# Designing a minibinder for a bacterial glyoxalase

The target is a bacterial glyoxalase: MSKKIHIAISTDNLTESIKDYNKRLSASPIIIVENQYALWETETVNFSVRVDKNVPSGSLRHLGWQDSTAEKFSEEKDVNGITWERFNRQNQLDEINQLTN

The starting binder is: SRRRERNEAFLAAARERGAEALRRRGLSPEEVEEIADRDIEALRRSLEEGPFVAPGAEVEDPNDPSYTFGEAVTEEYLELLAQQ

This is the structural model for those sequences.
Amino acid sequence: MSKKIHIAISTDNLTESIKDYNKRLSASPIIIVENQYALWETETVNFSVRVDKNVPSGSLRHLGWQDSTAEKFSEEKDVNGITWERFNRQNQLDEINQLTN
Amino acid sequence: SRRRERNEAFLAAARERGAEALRRRGLSPEEVEEIADRDIEALRRSLEEGPFVAPGAEVEDPNDPSYTFGEAVTEEYLELLAQQ
């Protein structure tokens, strides 16, 4: 049974973000949507970056839990207004596939 | 079809890079071809329908050959994107 912290941020430069986070995470992205999105999954973290030029680069999009016991995607807001998602691997893949539609 | 041509050129280069990684790891020629054919076909389908998904992305064992193949393929994909 495993549960990983999910961290999602925005960037205005995906290429440079990938270079930097590959070094910090010692891993390459497992999913890339060209010019839009990259996802890393390591033993300890589920980390994603999405291109959004309408917000400052590095802005937090949401937090969450990659949780193999989740049956469906869900989310809620904490006291600071930050969204916390909960999802399994397939839930996340389904969401990512919607970016290409 | 320009996207399809780009994808096929990438897939050919990625296959060679991934196969070389498997050979350096010591896999037999038969094992190399089997993994490369399987993983490149899956990647081709993924690229036609949606995002790049690294071969072996769901493999938890880092010693699994699909992980080795997928790391090499991902490096090739990132180099392709950097050249555009």

All structures and binding outcomes here are computed predictions, not experimental measurements.

## The binder's helices and central loop

What happens when the binder changes from R to K at position 6 and L to V at position 81?

R6 forms a salt bridge with target E34, and L81 rests against that same glutamate. The pair ranks worse than the starting binder, which remains the best design so far. The variant has no reliable placement on the target. Lysine keeps the charge and valine stays nonpolar, so the shorter reach of either may be the problem.

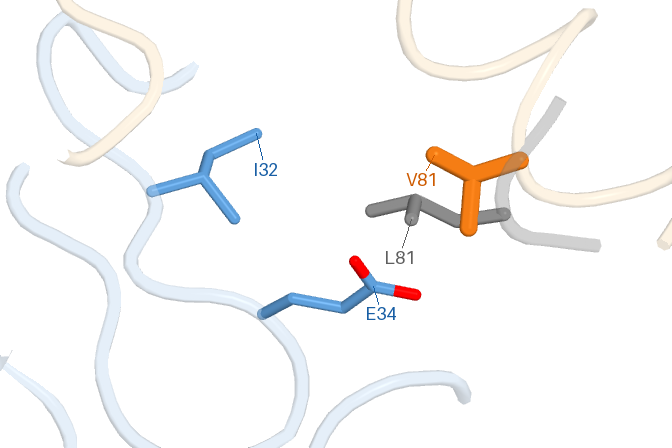
L to V at binder position 81 beside target I32 and E34, with the old side chain gray, the new one orange and target residues blue. Only one of the repeated predictions is pictured each time, with dashes for its possible hydrogen bonds; the text counts only contacts that most of the models share.

How does the loop respond to G to M at position 50, V to R at position 53 and A to R at position 54?

G50 grazes target T100 and V53 leans on target I31, while A54 touches target I30 and shares a backbone hydrogen bond with it. The calculation strongly disfavors the set, and no dependable binding geometry emerges. Long, charged arginines are plausibly poor partners for an isoleucine-rich strand.

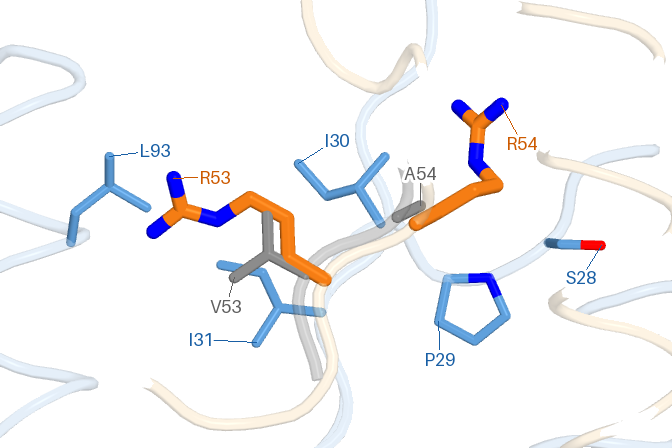
V to R at position 53 and A to R at position 54, with target I30, I31 and nearby residues.

What about E to K at position 49 and G to K at position 50?

Both original binder residues only brush target T100. The double substitution is predicted to be very damaging and leaves the binder's position uncertain. Such faint contacts do not explain this, though the added positive charge or the loss of a flexible glycine might.

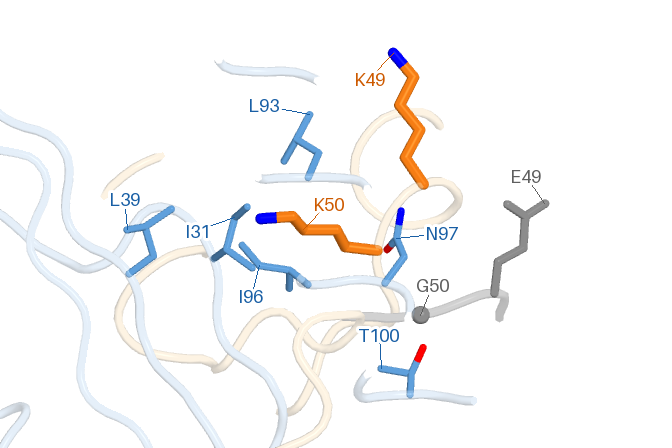
E to K at position 49 and G to K at position 50, overlaid on the earlier pose near target I96, N97 and T100.

Where do P to Q at position 51 and L to F at position 78 lead?

P51 nestles against target I31, V33 and I96, and L78 meets target I18. This variant ranks far worse and has no convincing pose. Glutamine may be too polar for that greasy patch, or phenylalanine too bulky for its site.

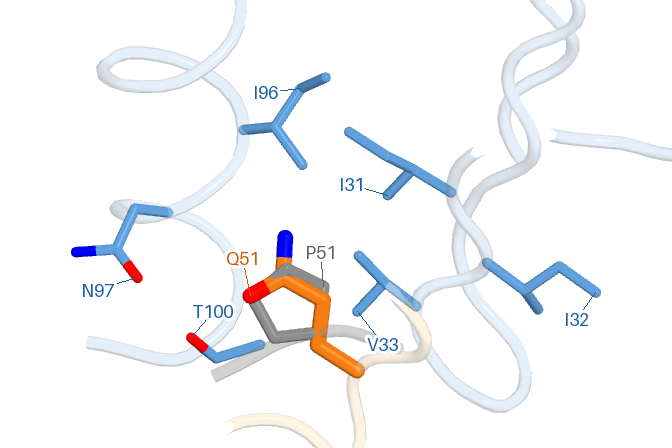
P to Q at position 51, with target I31, V33, I96 and their neighbors.

What comes of A to L at position 54, E to F at position 58 and L to E at position 81?

A54 pairs with target I30, E58 skims target R89 and L93, and L81 lies against target E34. The combination is heavily disfavored by the calculation, with no trustworthy complex to inspect. One possible cause is repulsion between the new glutamate and target E34.

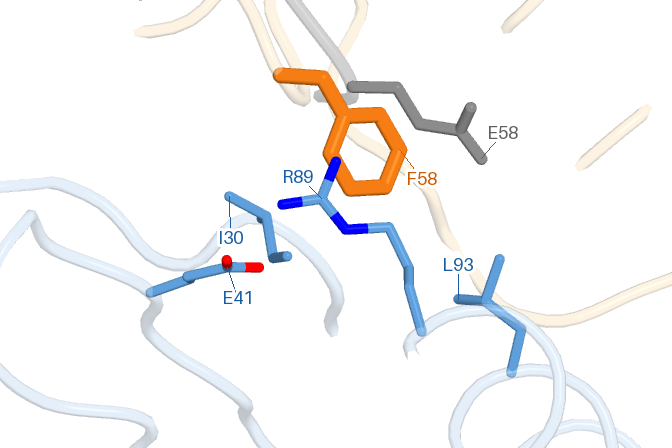
E to F at position 58, with target I30, E41, R89 and L93.

What is the effect of F to L at position 52 with A to F at position 54?

F52 and A54 each hold the target strand through a backbone hydrogen bond and close packing, at I32 and I30 respectively. The design ranks much worse, and its docking is unresolved. A large ring at position 54 could crowd the backbones apart, although losing the ring at position 52 may matter too.

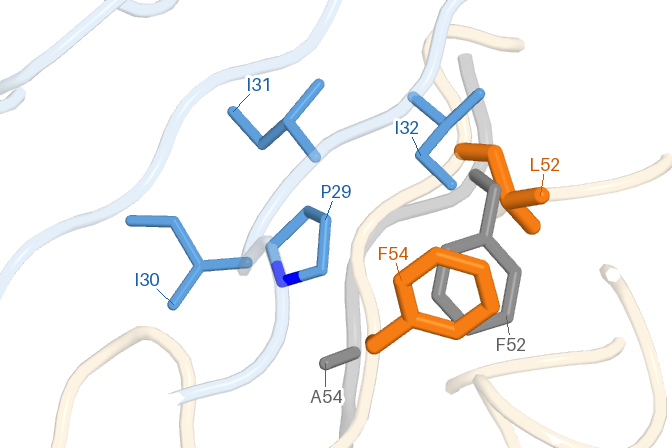
F to L at position 52 and A to F at position 54, along target P29 to I32.

How do P to N at position 51 and E to Y at position 58 fare?

P51 covers target I31, V33 and I96, whereas E58 hardly reaches target R89 and L93. The pair is predicted to be damaging, and the binder cannot be placed with confidence. As with glutamine, a polar amide may suit the patch at position 51 poorly, but neither has been tried alone.

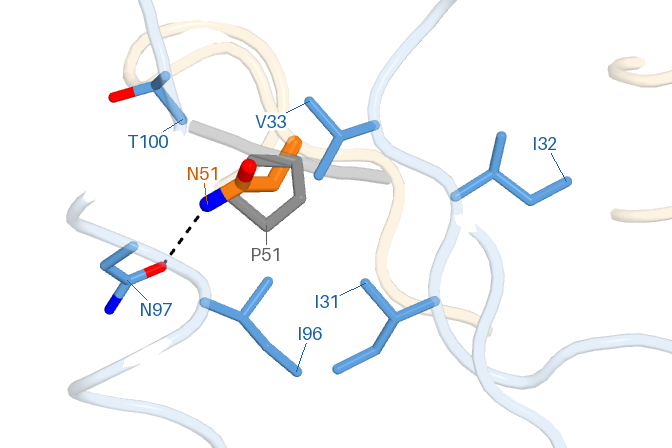
P to N at position 51, with target I31, V33, I96 and surrounding residues.

What follows from F to S at position 52, E to Q at position 58 and L to V at position 81?

F52 packs and hydrogen bonds with target I32, E58 sits at the edge of target R89 and L93, and L81 contacts target E34. The calculation disfavors this by a wide margin and settles on no clear arrangement. Serine could keep the backbone bond, but would probably leave I32 much less covered.

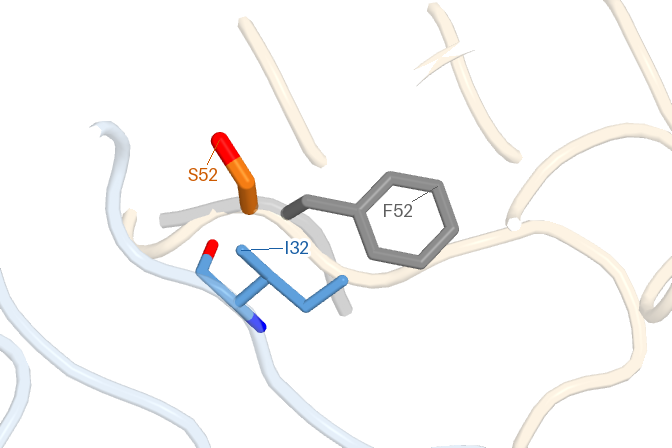
F to S at position 52, beside target I32.

## Around target E34, S28 and I18

What do R to K at position 6, G to D at position 50 and Q to E at position 84 do together?

R6 and Q84 engage target E34 through a salt bridge and a hydrogen bond, respectively, and G50 lightly touches target T100. The variant ranks far worse, without a credible bound structure. Glutamate at position 84 trades a hydrogen bond donor for a negative charge, which may repel E34.

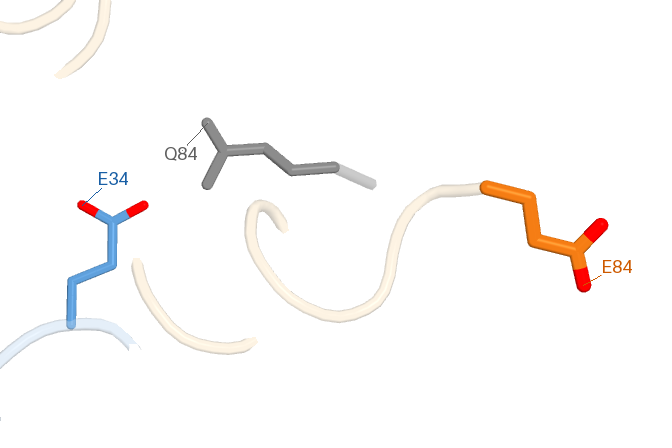
Q to E at position 84, superimposed on the earlier pose beside target E34.

And R to M at position 6, T to V at position 74 and L to A at position 78?

R6 pairs with target E34, T74 rests on target S28, and L78 on target I18. These substitutions are predicted to be severely damaging, and the pose is again uncertain. Methionine cannot form the salt bridge and alanine offers little packing surface, so several losses may add up. The starting binder is still the best design so far.

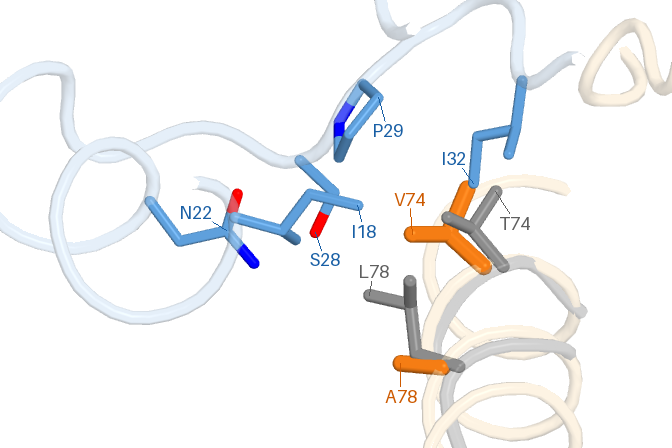
T to V at position 74 and L to A at position 78, overlaid on the earlier pose near target I18, S28 and I32.

## The loop and its flanking helices

How does the binder take E to S at position 49, F to Y at position 52 and Y to A at position 67?

E49 just reaches target T100, F52 pairs with target I32, and Y67 has no lasting contact with the target. The calculation strongly favors this variant, which becomes the best design so far, and all three substitutions carry forward.

Y52 keeps the backbone bond and packing at target I32, S49 only grazes T100, and A67 stays clear of the target. The binder's P51 even loses its packing against target V33. The contacts therefore leave the gain unexplained, and no single substitution can be credited.

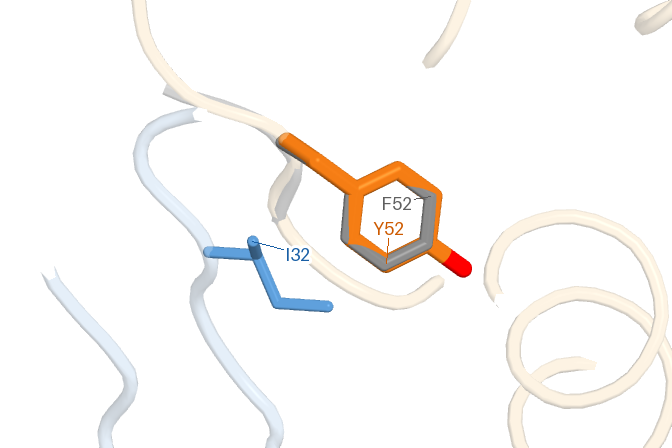
F to Y at position 52, next to target I32.

On this new background, what about A to G at position 57 and L to F at position 81?

A57 sits against target I30, and L81 against target E34. The result ranks far worse than the best design so far. F81 spreads across target L14, E34 and N35, and the binder's L78 gains target I32, but G57 scarcely meets I30. Losing the methyl group and loosening the loop may outweigh the extra packing.

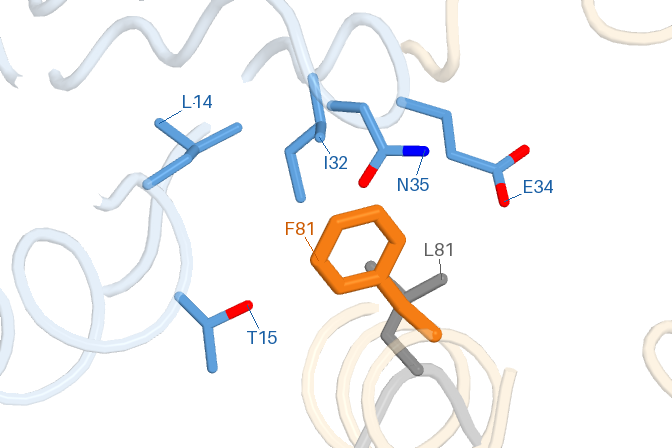
L to F at position 81, with target L14, T15, I32, E34 and N35.

What results from R to Q at position 6, A to V at position 57 and V to M at position 59?

R6 makes the salt bridge to target E34, A57 touches target I30, and V59 brushes target R89. The set is predicted to be highly damaging. V57 retains I30 and has a backbone hydrogen bond to R89, and the binder's L78 picks up target I32. However, neither Q6 nor M59 holds on to the target, making the missing salt bridge a likely contributor.

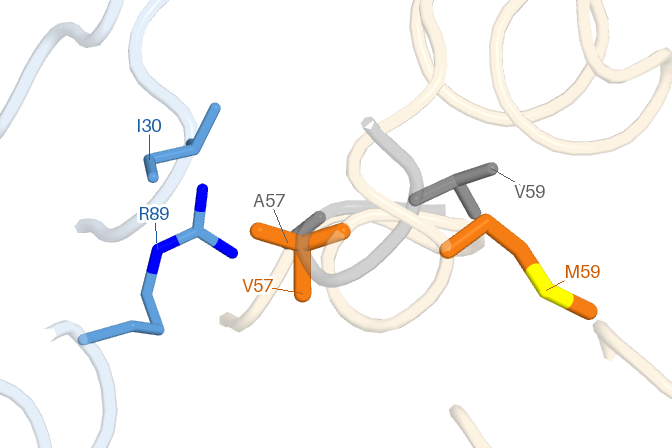
A to V at position 57 and V to M at position 59, with target I30 and R89.

How does P to I at position 51 work out alongside Y to F at position 52?

P51 now lies against target I31, I96 and T100, while Y52 packs and hydrogen bonds with target I32. The pair is predicted to be highly advantageous, and both substitutions enter the best design so far.

I51 packs against target V33, I96, N97 and T100, and F52 preserves the contacts at I32. The binder's S49 gains a backbone hydrogen bond to T100, while its T74 eases away from target S28. Isoleucine plausibly fills the space between the target's strand and helix better than proline, though this round cannot separate it from the return to phenylalanine.

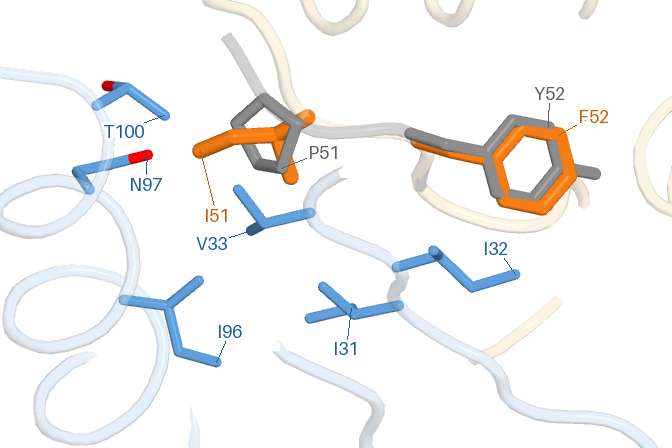
P to I at position 51 and Y to F at position 52, with target I32, V33, I96, N97 and T100.

## Along target I30 to E34

What happens with R to F at position 6, F to I at position 52 and L to V at position 78?

R6 pairs with target E34 and F52 with target I32, while L78 now only skims target I18, N22, S28 and I32. The variant ranks much worse. I52 keeps the contacts at I32, V78 packs against I18, and the binder's G50 gains a backbone bond to E34. Those may not make up for F6 leaving the target, S49 losing its bond to T100 and L81 slipping off E34.

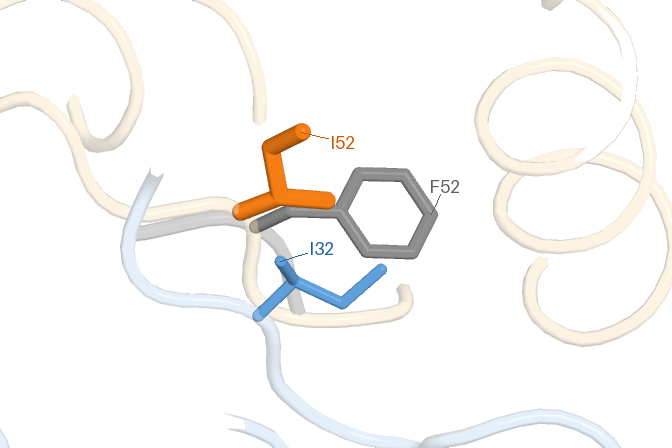
F to I at position 52, beside target I32.

What do G to A at position 50, V to L at position 53 and L to F at position 81 bring?

G50 grazes target I32 to E34 and T100, V53 brushes target I30 and I31, and L81 packs against target I32 and E34. The calculation comes out strongly against them. A50 stays peripheral and L53 settles onto I31, but F81 keeps only a faint touch on E34, and the binder's I51 loses target V33. The larger side chains may disturb the fit.

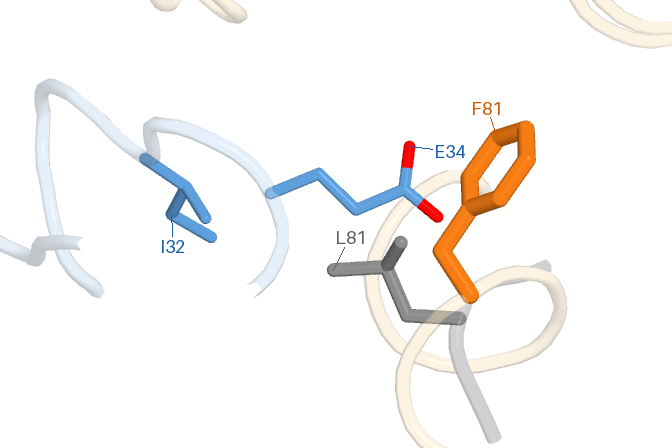
L to F at position 81, with target I32 and E34.

Where does the design stand after R to Q at position 6, S to A at position 49 and L to D at position 81?

R6 bridges to target E34, S49 has a backbone bond to target T100, and L81 covers target I32 and E34. The variant ranks far below the best design so far. A49 keeps the bond, which needs no hydroxyl, and the binder's A57 and E58 gain backbone bonds to target R89. Yet Q6 has no persistent partner and D81 merely grazes target T15, so abandoning E34 is the probable cost.

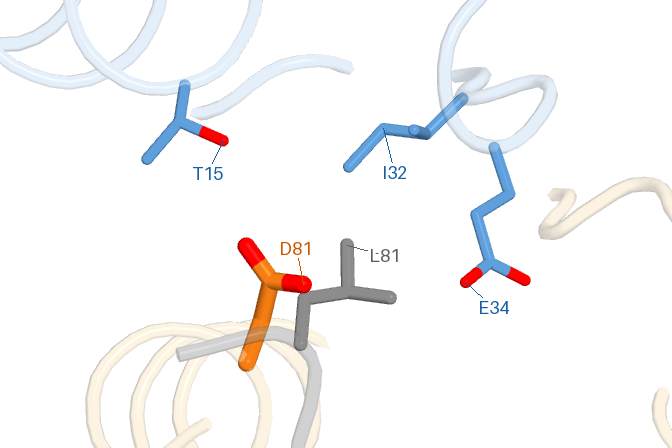
L to D at position 81, with target T15, I32 and E34.

What is the effect of I to P at position 51, F to Y at position 52 and T to L at position 74?

I51 contacts target V33, I96, N97 and T100, F52 pairs with target I32, and T74 lightly meets target S28 and P29. The combination is predicted to be very damaging and yields no reliable pose. The first two substitutions undo the previous gain, restoring a design that did have a defined pose. Leucine at position 74 is the only difference from that design, so it probably adds harm of its own.

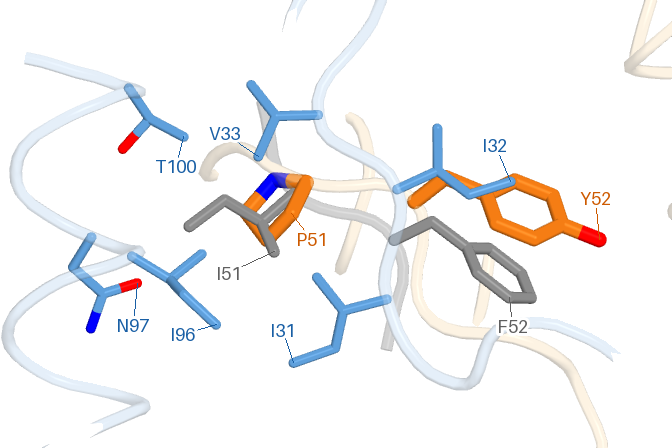
I to P at position 51 and F to Y at position 52, with target I31 to V33, I96, N97 and T100.

How do A to N at position 57, E to A at position 58 and Y to M at position 77 compare?

A57 rests on target I30, E58 now packs and forms a salt bridge with target R89, and Y77 lies against target I32. The calculation sharply disfavors the set. N57 keeps I30 and hydrogen bonds to R89, but A58 and M77 hardly reach R89 and I32, respectively. The new bond seems a poor trade for a salt bridge and aromatic packing.

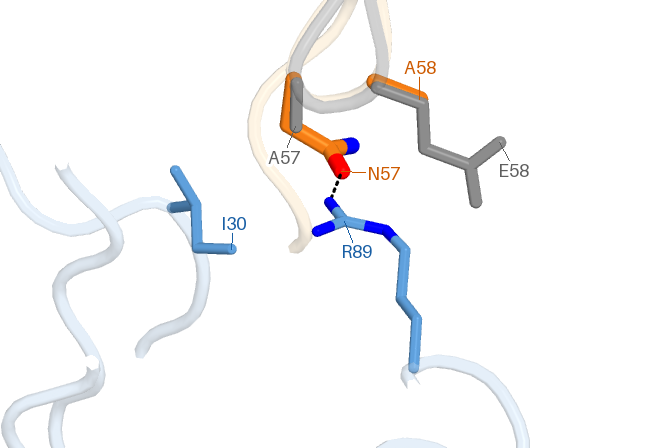
A to N at position 57 and E to A at position 58, with target I30 and R89.

## The whole interface

The best design overall is: SRRRERNEAFLAAARERGAEALRRRGLSPEEVEEIADRDIEALRRSLESGIFVAPGAEVEDPNDPSATFGEAVTEEYLELLAQQ

It carries E to S at position 49, P to I at position 51 and Y to A at position 67, with position 52 back to phenylalanine. It ranks far better than the start and has a confidently predicted interface.

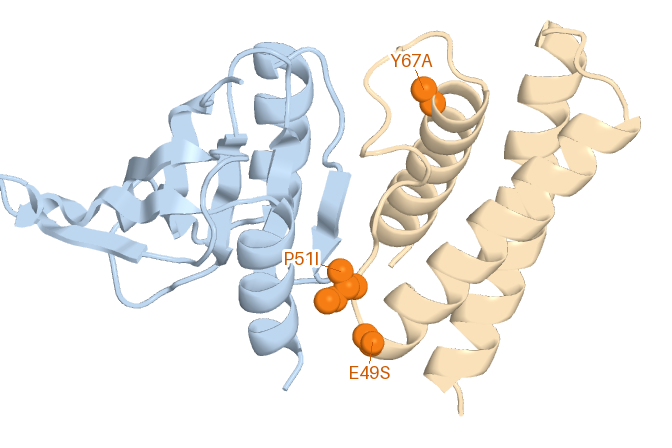
The final complex, with the target pale blue, the binder pale orange and side chains that differ from the start as orange spheres.

What does this target want from a binder?

The predictions favor a loop that pairs its backbone with the target strand, using an aromatic residue at position 52 against I32 and a small alanine at position 54 against I30. They favor nonpolar isoleucine at position 51, reaching target V33 and the helix around I96, beside a backbone bond from binder S49 to target T100. The binder's A57, Y77 and L81 add packing along target I30, I32 and E34. At the edges, complementary charges pair binder R6 with target E34 and binder E58 with target R89.

The calculations disfavor variants that replace R6 or L81, put an acid near target E34, place a polar amide at position 51, or enlarge G50 or A54. Because these substitutions always come in groups, each preference remains an inference.